# Substitutions in a minibinder against the DNA polymerase III chi subunit

The target is the chi subunit of DNA polymerase III from Francisellaceae.

Target sequence: MMKIEFKVLQTQDINQMLEVLITEVVKEYALQKTIAILAPAGIAKQLDDKLWQDGQDSFIPHHCAINAREYNQYNNIPILITDNLFITSGYDVLINIMDVAVDPQRVKVKELKEFVYQQDSALQASRKKYVYYKKSNLEIITVQDN

Starting binder sequence: MKLPVKIEAFPGKEGSDELEFVKKRGNKYLFIQQHGNKLYVAAVKTNEKDEKEVYRQVEEQIKEAIKQ

Predicted structure:
């Protein structure tokens, strides 16, 4: 049964939210978990660039798939960044940074993570997602980011 | 000279046991290889100019990791 986590951040800045997200990806990867990040193509490219440039002597192995050719490549790579929900099944963790909820019937992941940051439209989107997931009778937890 | 290849193994599906080049960005290379029920991920940062040598060493070091 998929578990849903809403991680509530203090920042109003999407770029600071993305930095917290990357820190969490690094932690999960170090624990040998596989991660899919669902993001609009523009943000997916930003994340792709950031993961390639993470650290002077290291980088985080990943695949970024934002077009049809890329969707079918490297299907089991442990970190995936994509704008296509349908290729995220089978990952341990799905991080959703789209403005809409993920349909739990369309994806098989162990954990779904939602990030909440203090920008008005993001907060409104998060409320709509929470309501949607609550109707699905899934385990939902809320965590504060210190 | 031995390249600093970082290799990690993840659960995977049985498939072709051939080294696959995923991507190069600047001096950073990413490769994968299925073996048994595992996916081996090899990441290397190097200024080595001979890309055949990069491929050869990654292949060799993955073979060593598989033996473990």
């Amino acid at each position: 049964m998929m578990k849903i986590e809403f991680k509530v951040l203090q920042t109003q800045d999407i770029n600071q939210m993305l930095e917290v997200l990357i820190t969490e990806v690094v932690k999960e990867y170090a624990l040998q978990k596989t991660i899919a990040i669902l993001a609009p193509a523009g943000i997916a490219k930003q994340l792709d660039d950031k993961l390639w440039q993470d650290g002077q002597d290291s980088f985080i192995p990943h695949h970024c798939a934002i077009n049809a050719r890329e969707y079918n490549q490297y299907n089991n790579i442990p970190i995936l960044i994509t704008d296509n929900l349908f290729i995220t099944s089978g990952y341990d963790v799905l991080i959703n940074i789209m403005d809409v909820a993920v349909d739990p019937q369309r994806v098989k992941v162990k954990e779904l993570k939602e990030f909440v940051y203090q920008q008005d439209s993001a907060l409104q989107a998060s409320r709509k997602k929470y309501v949607y997931y609550k109707k699905s009778n899934l385990e939902i937890i809320t965590v504060q980011d210190n | 000279m031995k390249l600093p290849v970082k290799i990690e193994a993840f659960p995977g599906k049985e498939g072709s046991d051939e080294l696959e080049f995923v991507k190069k960005r600047g001096n950073k290379y990413l490769f994968i290889q299925q073996h048994g029920n595992k996916l081996y991920v090899a990441a290397v940062k190097t200024n080595e100019k001979d890309e055949k040598e990069v491929y050869r060493q990654v292949e060799e070091q993955i073979k060593e990791a598989i033996k473990q």

Every structure and effect described here is a computational prediction, not a measurement.

## K13Q + K23Y + V44M

Judged against the starting design, which serves as the parent sequence, the K13Q + K23Y + V44M candidate has a much looser predicted hold on the target. In the parent, binder K23 rests against target W52, while K13 and V44 only graze target N76 and F59. The candidate cannot be placed reliably, so its contacts are unknown. A rigid tyrosine ring may fit poorly where a flexible lysine lay.

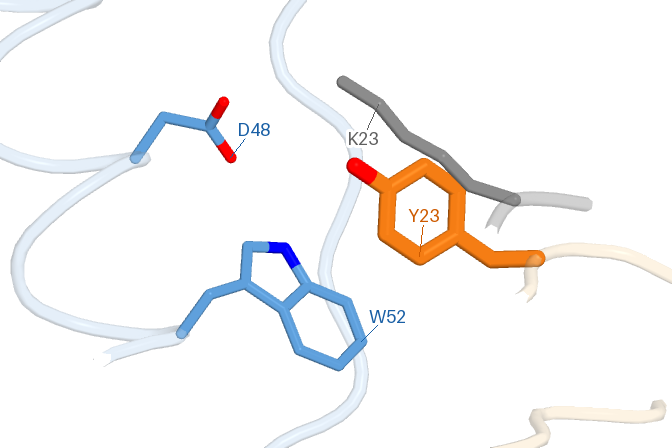
K23Y with target D48 and W52, showing the old side chain in gray, the new one in orange and target residues in blue. Each close-up shows one of several predicted models, with close polar atoms joined by dashes; the discussion ignores those that don't recur across predictions.

## K23W + V41L

Following K23W + V41L, the target is expected to be bound far less well than by the parent sequence. Binder K23 originally meets target W52, and V41, on the fourth strand, sits against target P61 and P78. Both side chains grow, and no dependable binding arrangement emerges. Crowding at either site is plausible.

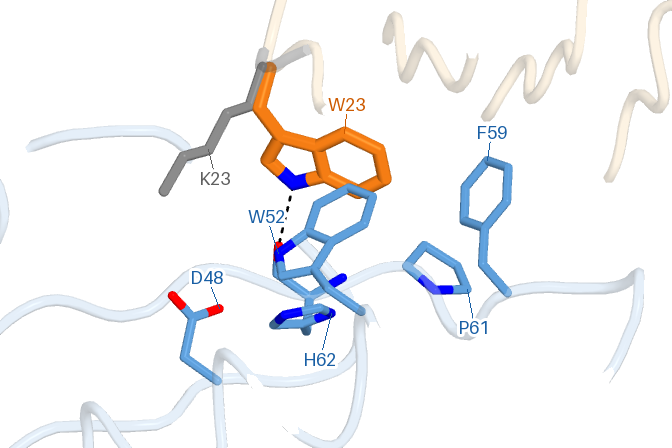
K23W with target D48, W52, F59, P61 and H62.

## L30Y + A43I + K45I

The L30Y + A43I + K45I candidate is predicted to bind more tightly and becomes the parent sequence. On the binder's third strand, L30 touches only target P61. Y30 extends to target W52, F59 and I77 as well, and hydrogen-bonds to the backbone of target H62. On the fourth strand, I43 adds target P61 to alanine's contact with F59, and I45 lies along target D57, S58 and F59, where lysine had no lasting partner.

Elsewhere, binder E8 moves its hydrogen bond from target Y29 to Q32, binder F10 and V22 gain target K33 and I77 respectively, and binder I32 leaves target Y74. Fuller coverage of the nonpolar patch around target F59 and P61 probably explains the gain, though no single substitution can be credited.

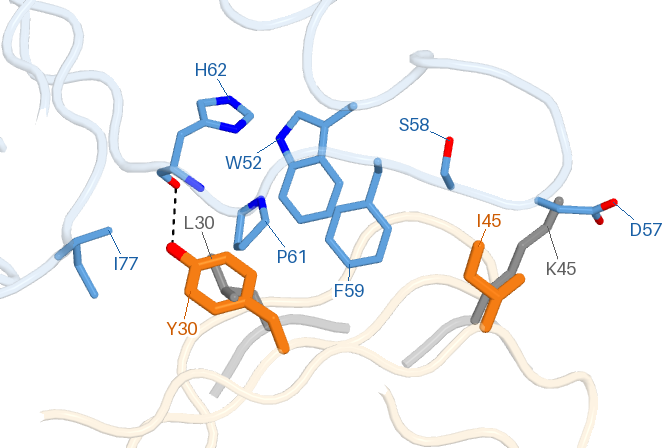
L30Y and K45I with target W52, D57, S58, F59, P61, H62 and I77.

## K6R + I32M

The K6R + I32M substitutions greatly reduce predicted affinity. In the parent sequence, binder K6 brushes target D57, and I32, on the third strand, leans on target I77. The candidate's placement is uncertain. Since arginine preserves the positive charge, the longer methionine may be the greater disturbance, but the effects cannot be separated.

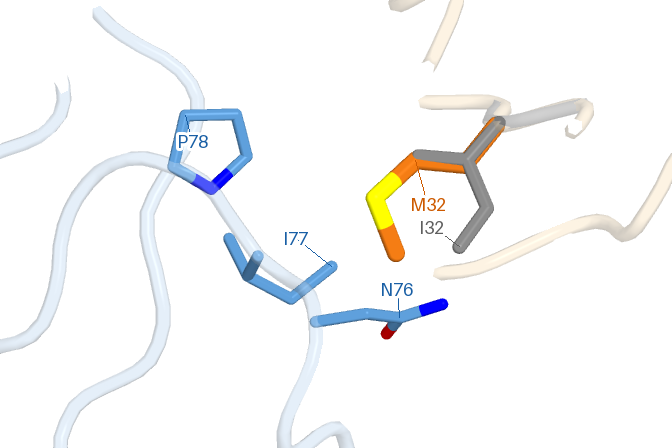
I32M, laid onto the parent's pose, with target N76, I77 and P78.

## K6Y + P11K

If K6Y + P11K is made, binding is expected to be much poorer. These first-strand binder residues lose their faint contacts with target D57 and Q32, and neither replacement finds a steady partner. Such small losses do not explain so large an effect.

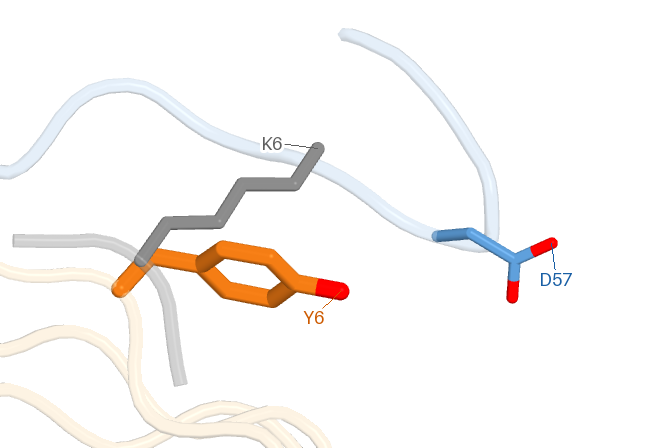
K6Y with target D57.

## F10E + E20M

Given F10E + E20M, predicted binding drops sharply. Binder F10 nestles among target Y29, Q32, K33 and P78, whereas binder E20 only skims target Y74. The candidate has no well-defined position on the target. Replacing a well-surrounded aromatic ring with a carboxylate, which is costly to remove from water, is the likelier cause.

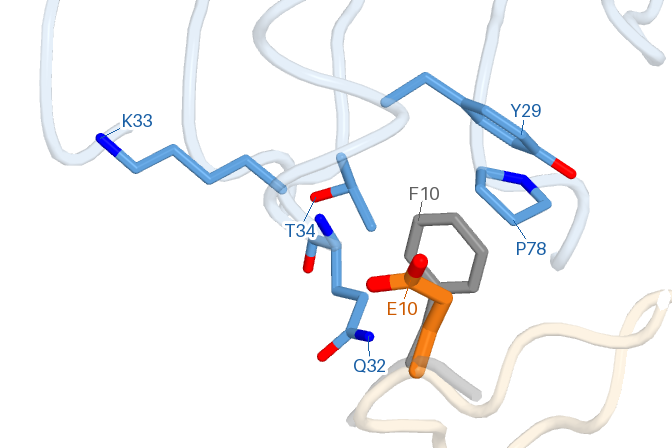
F10E, laid onto the parent's pose, with target Y29, Q32, K33, T34 and P78.

## A9Y + Y30E

Compared with the parent sequence, A9Y + Y30E has a far weaker modelled grip. Binder A9 hardly reaches target Q32, but Y30 spans target W52, F59, P61 and I77 and bonds to the H62 backbone. No trustworthy complex is obtained. Glutamate presumably suits this site badly, because it removes the ring and brings charge to a largely nonpolar surface.

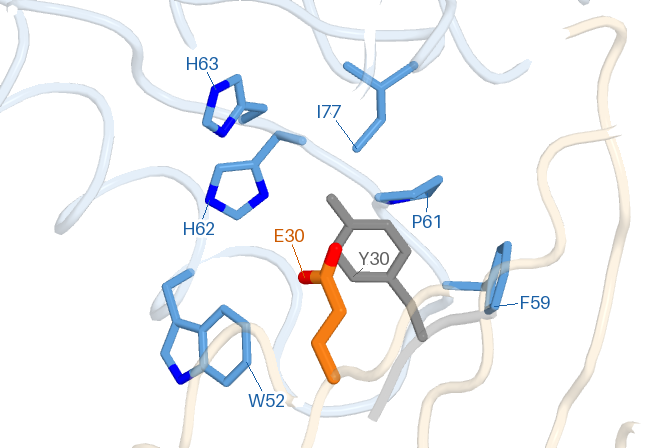
Y30E with target W52, F59, P61, H62, H63 and I77.

## V41P + I45K

After V41P + I45K, the target is predicted to be bound much more weakly. The substitutions remove the binder valine lying against target P61 and P78 and the isoleucine covering target D57, S58 and F59. New contacts cannot be assigned. Proline lacks the backbone NH used in strand pairing and may distort the sheet. Lysine at position 45 was compatible with the starting interface, which casts more suspicion on the proline.

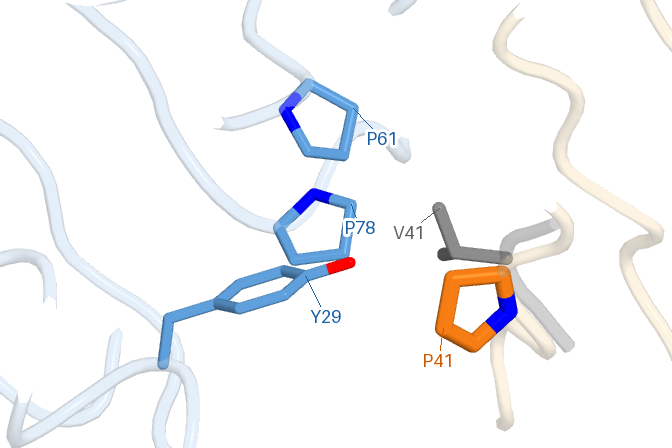
V41P, laid onto the parent's pose, with target Y29, P61 and P78.

## F10M + L39N + V41L

The F10M + L39N + V41L candidate is computed to bind far more loosely than the parent sequence. Binder M10 keeps target Y29, Q32 and P78 but loses K33. N39 exchanges leucine's contact with target P78 for hydrogen bonds to target N76, and L41 still meets target P61 and P78. Among other shifts, binder K23 loses a hydrogen bond to target H63. The new polar bonds, which compete with water, may not repay the lost packing.

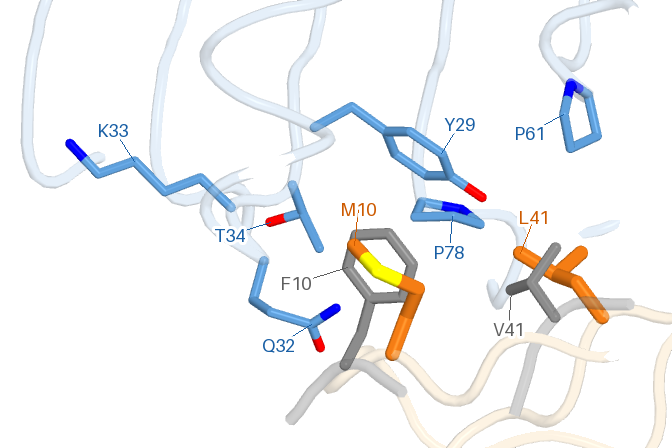
F10M and V41L with target Y29, Q32, K33, T34, P61 and P78.

## E8D + F10L

Together, E8D + F10L markedly lower modelled affinity. The shorter binder D8 hydrogen-bonds to target Y29 instead of Q32, and L10, like methionine, fails to reach target K33. Binder Y30 switches its backbone partner from target H62 to I60, while I32 and L39 lose target I77 and P78. An aliphatic chain at position 10 may be an inadequate substitute for the flat ring, although D8 could also contribute.

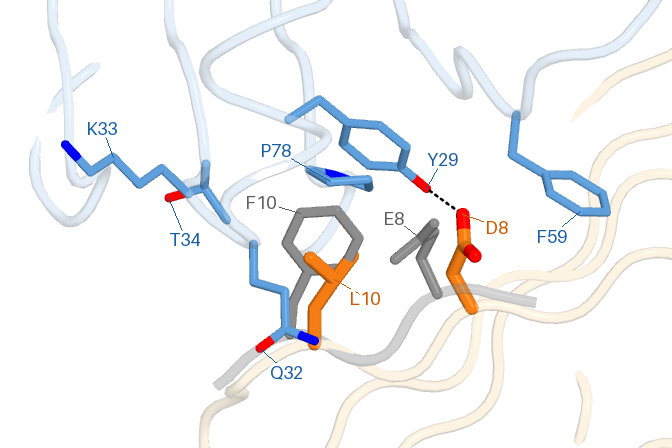
F10L and E8D with target Y29, Q32, K33, T34, F59 and P78.

## Q34N + V41L

With Q34N + V41L in place, binding is expected to be much worse. Binder N34 turns a glancing contact with target N76 into a hydrogen bond, but L41 keeps only target P61 and loses P78. Binder E8, F10 and I32 also give up packing against target Y29, K33 and I77, respectively. Leucine, longer than valine, may prop the neighbouring surfaces apart.

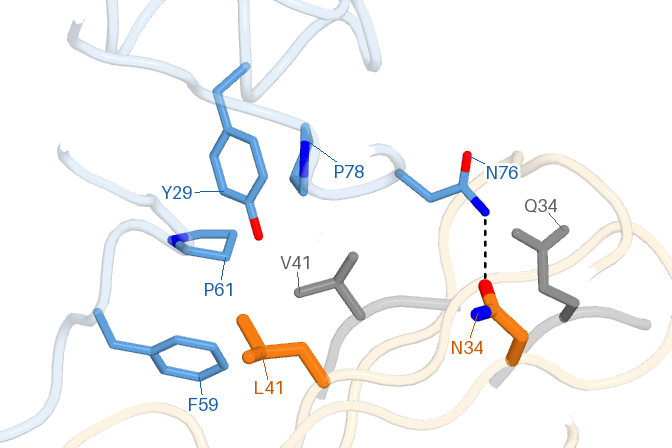
V41L and Q34N with target Y29, F59, P61, N76 and P78.

## K24L + I45P

Predicted binding falls steeply with K24L + I45P. Binder position 24 loses a marginal contact with target W52, and P45 retains none of isoleucine's contacts with target D57, S58 and F59. The binder shifts, bringing P11 against target Q32 and V41 against target F59, while E8 and F10 lose contacts. Both the missing isoleucine and a proline-distorted strand could be responsible.

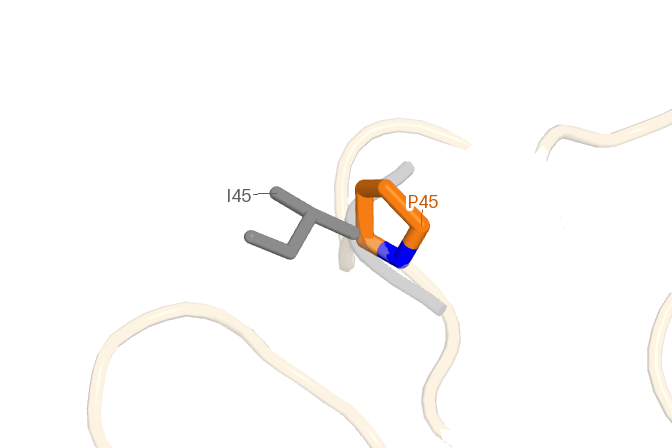
I45P, with the old binder laid onto the new pose and no target residue near enough to draw.

## K6A + I32R

Relative to the parent sequence, the predicted hold of K6A + I32R is much looser. Binder K6 lies at the fringe near target D57, and I32 rests on target I77. The candidate settles into no reliable arrangement. Arginine, like the earlier methionine, is longer than isoleucine, suggesting limited room at position 32. Both candidates also replace K6, however, so that explanation is tentative.

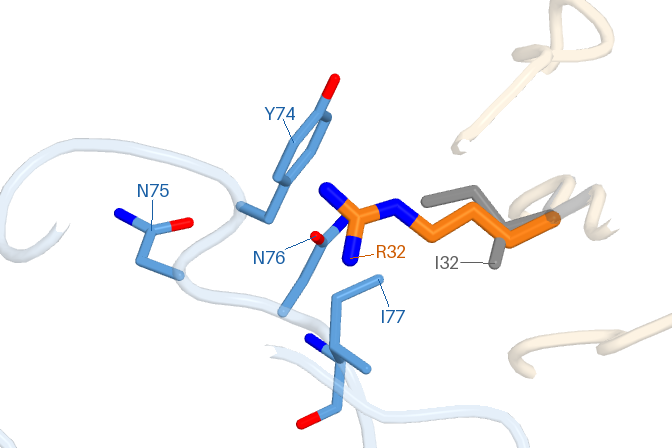
I32R, laid onto the parent's pose, with target Y74, N75, N76 and I77.

## G15P + K24H + Y30L

Following G15P + K24H + Y30L, the target is expected to be bound less well. Binder loop position 15 has no steady target contact before or after, and H24 grazes target W52 as lysine did. L30 keeps target F59 and P61 but loses W52, I77 and the hydrogen bond to the H62 backbone. These losses point to the tyrosine's value. The penalty is milder than in the Y30E candidate, perhaps because leucine preserves some nonpolar contact.

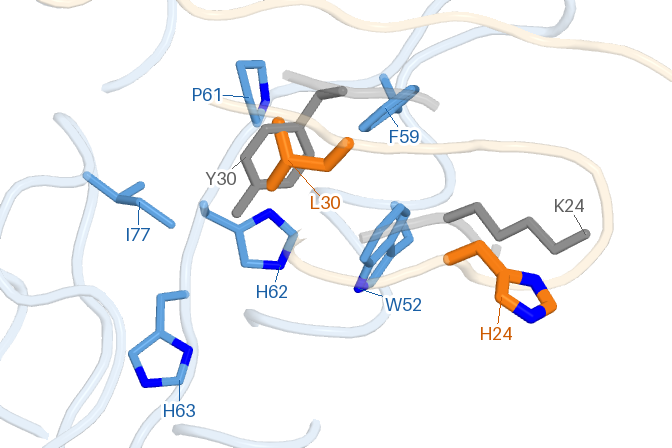
Y30L and K24H with target W52, F59, P61, H62, H63 and I77.

## E14K + I32T

The E14K + I32T candidate is modelled as a tighter binder and becomes the parent sequence. In a binder loop, K14 just reaches target N76, where glutamate had no steady partner. T32 only skims target N76 and I77, replacing isoleucine's closer contact with I77, and binder L39 loses target P78. The contacts do not explain the gain. A small polar residue may suit this edge of the interface better than isoleucine, methionine or arginine, or the charge reversal in the loop may help.

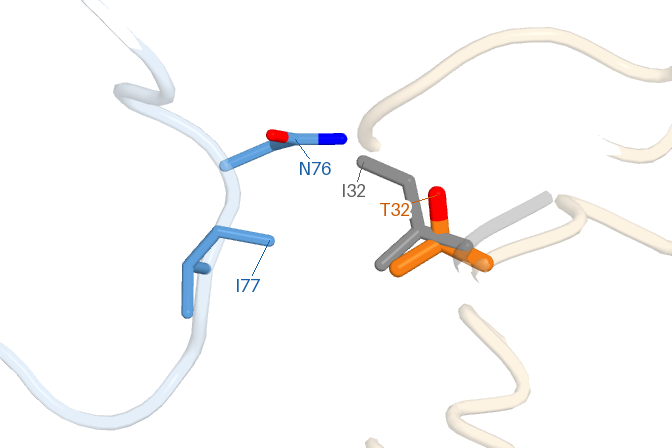
I32T with target N76 and I77.

## A9R + V22I + V41L

The A9R + V22I + V41L substitutions strongly reduce computed affinity. In the parent sequence, binder A9 scarcely meets target Q32, V22 contacts target Y74 and I77, and V41 contacts target P61 and P78. All three grow, and the binding arrangement becomes uncertain. V41L has now fared badly with four different sets of companions, which implicates it without isolating it.

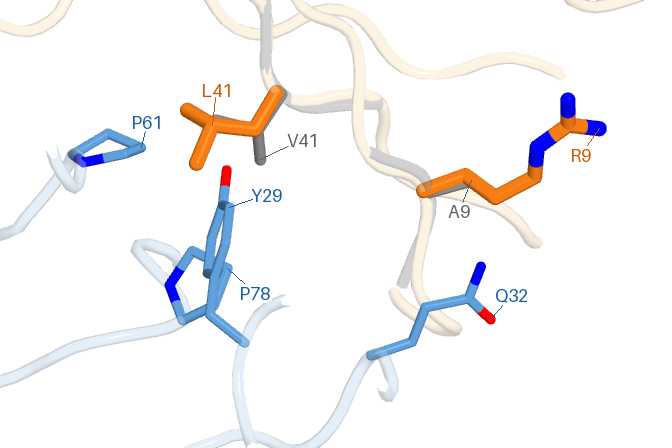
V41L and A9R, laid onto the parent's pose, with target Y29, Q32, P61 and P78.

## P11S + V41F + I43F

If P11S + V41F + I43F is introduced, binding is predicted to be far poorer. Binder P11 is peripheral, near target Q32, while V41 and I43 together cover target F59, P61 and P78. The candidate cannot be positioned with confidence. Two phenyl rings side by side on the same face of the strand probably overfill this space.

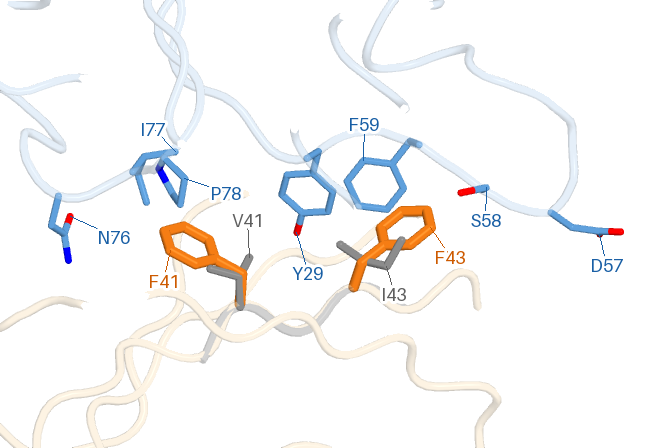
V41F and I43F, laid onto the parent's pose, with target residues including Y29, F59, I77 and P78.

## E8L + I43L

Given E8L + I43L, modelled binding drops greatly. Binder L8 still meets target Y29, L43 still meets target F59 and P61, and Y30 gains packing against target H62. The contacts therefore do not account for the decline. Isoleucine's beta branch may support the strand better than leucine does, or position 8 may prefer a polar group.

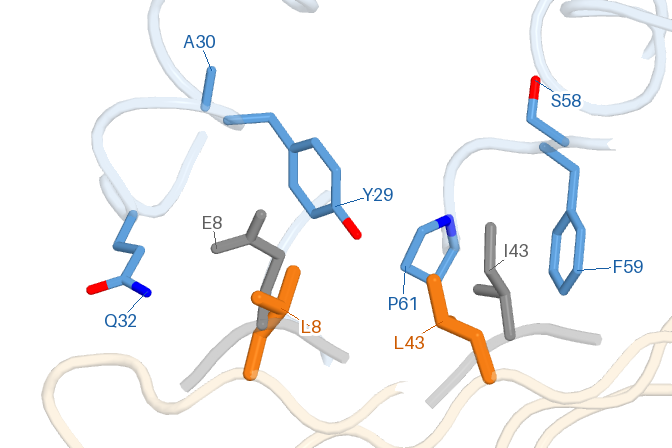
I43L and E8L with target Y29, A30, Q32, S58, F59 and P61.

## The resulting design

The best design carries E14K + L30Y + I32T + A43I + K45I and is predicted to bind far better than the starting sequence, with a confidently modelled interface.

Final binder sequence: MKLPVKIEAFPGKKGSDELEFVKKRGNKYYFTQQHGNKLYVAIVITNEKDEKEVYRQVEEQIKEAIKQ

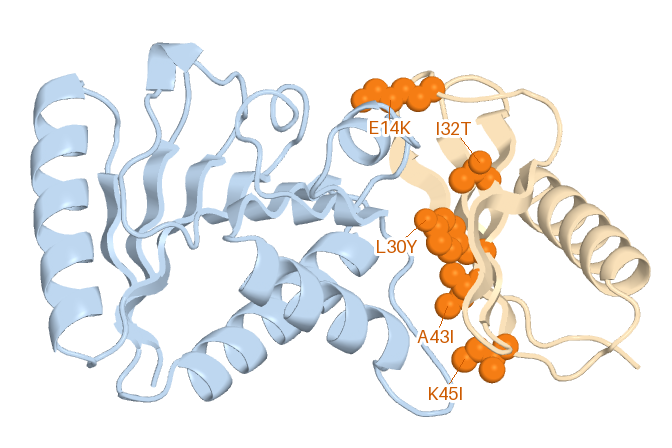
The whole final complex, with the target in pale blue, the binder in pale orange and side chains that differ from the start as orange spheres.

## What the target wants from a binder

The predictions favor a sheet that covers the target's nonpolar surface at W52, F59, P61, I77 and P78. Because substitutions always come in groups, each positional preference is an inference. At the centre, binder position 30 does best with tyrosine, which combines broad ring contact with a hydrogen bond to the target backbone. Beta-branched side chains suit the fourth strand: compact valine at 41 and isoleucine at 43 and 45. Phenylalanine at 10 covers target Y29, Q32, K33 and P78, and valine at 22 meets target Y74 and I77.

Around this core, the favored design keeps long, charged side chains. Binder K23, R25 and K28 all lie against target W52. K23 also hydrogen-bonds to target H63, R25 forms salt bridges with target D48 and D49, and K28 bonds to the W52 backbone, although R25 and K28 are never varied. Binder K6 bonds to the backbone of target D57, and binder E8 rests on target Y29. At the edge, binder T32 and K14 are favored as a pair.

The predictions disfavor larger residues at binder position 41, proline in the fourth strand, aromatic rings at 23, long side chains at 32, and loss of the ring at 10 or 30, particularly to glutamate. Added hydrogen bonds to target N76 do not appear to make up for disturbing the fit of the core.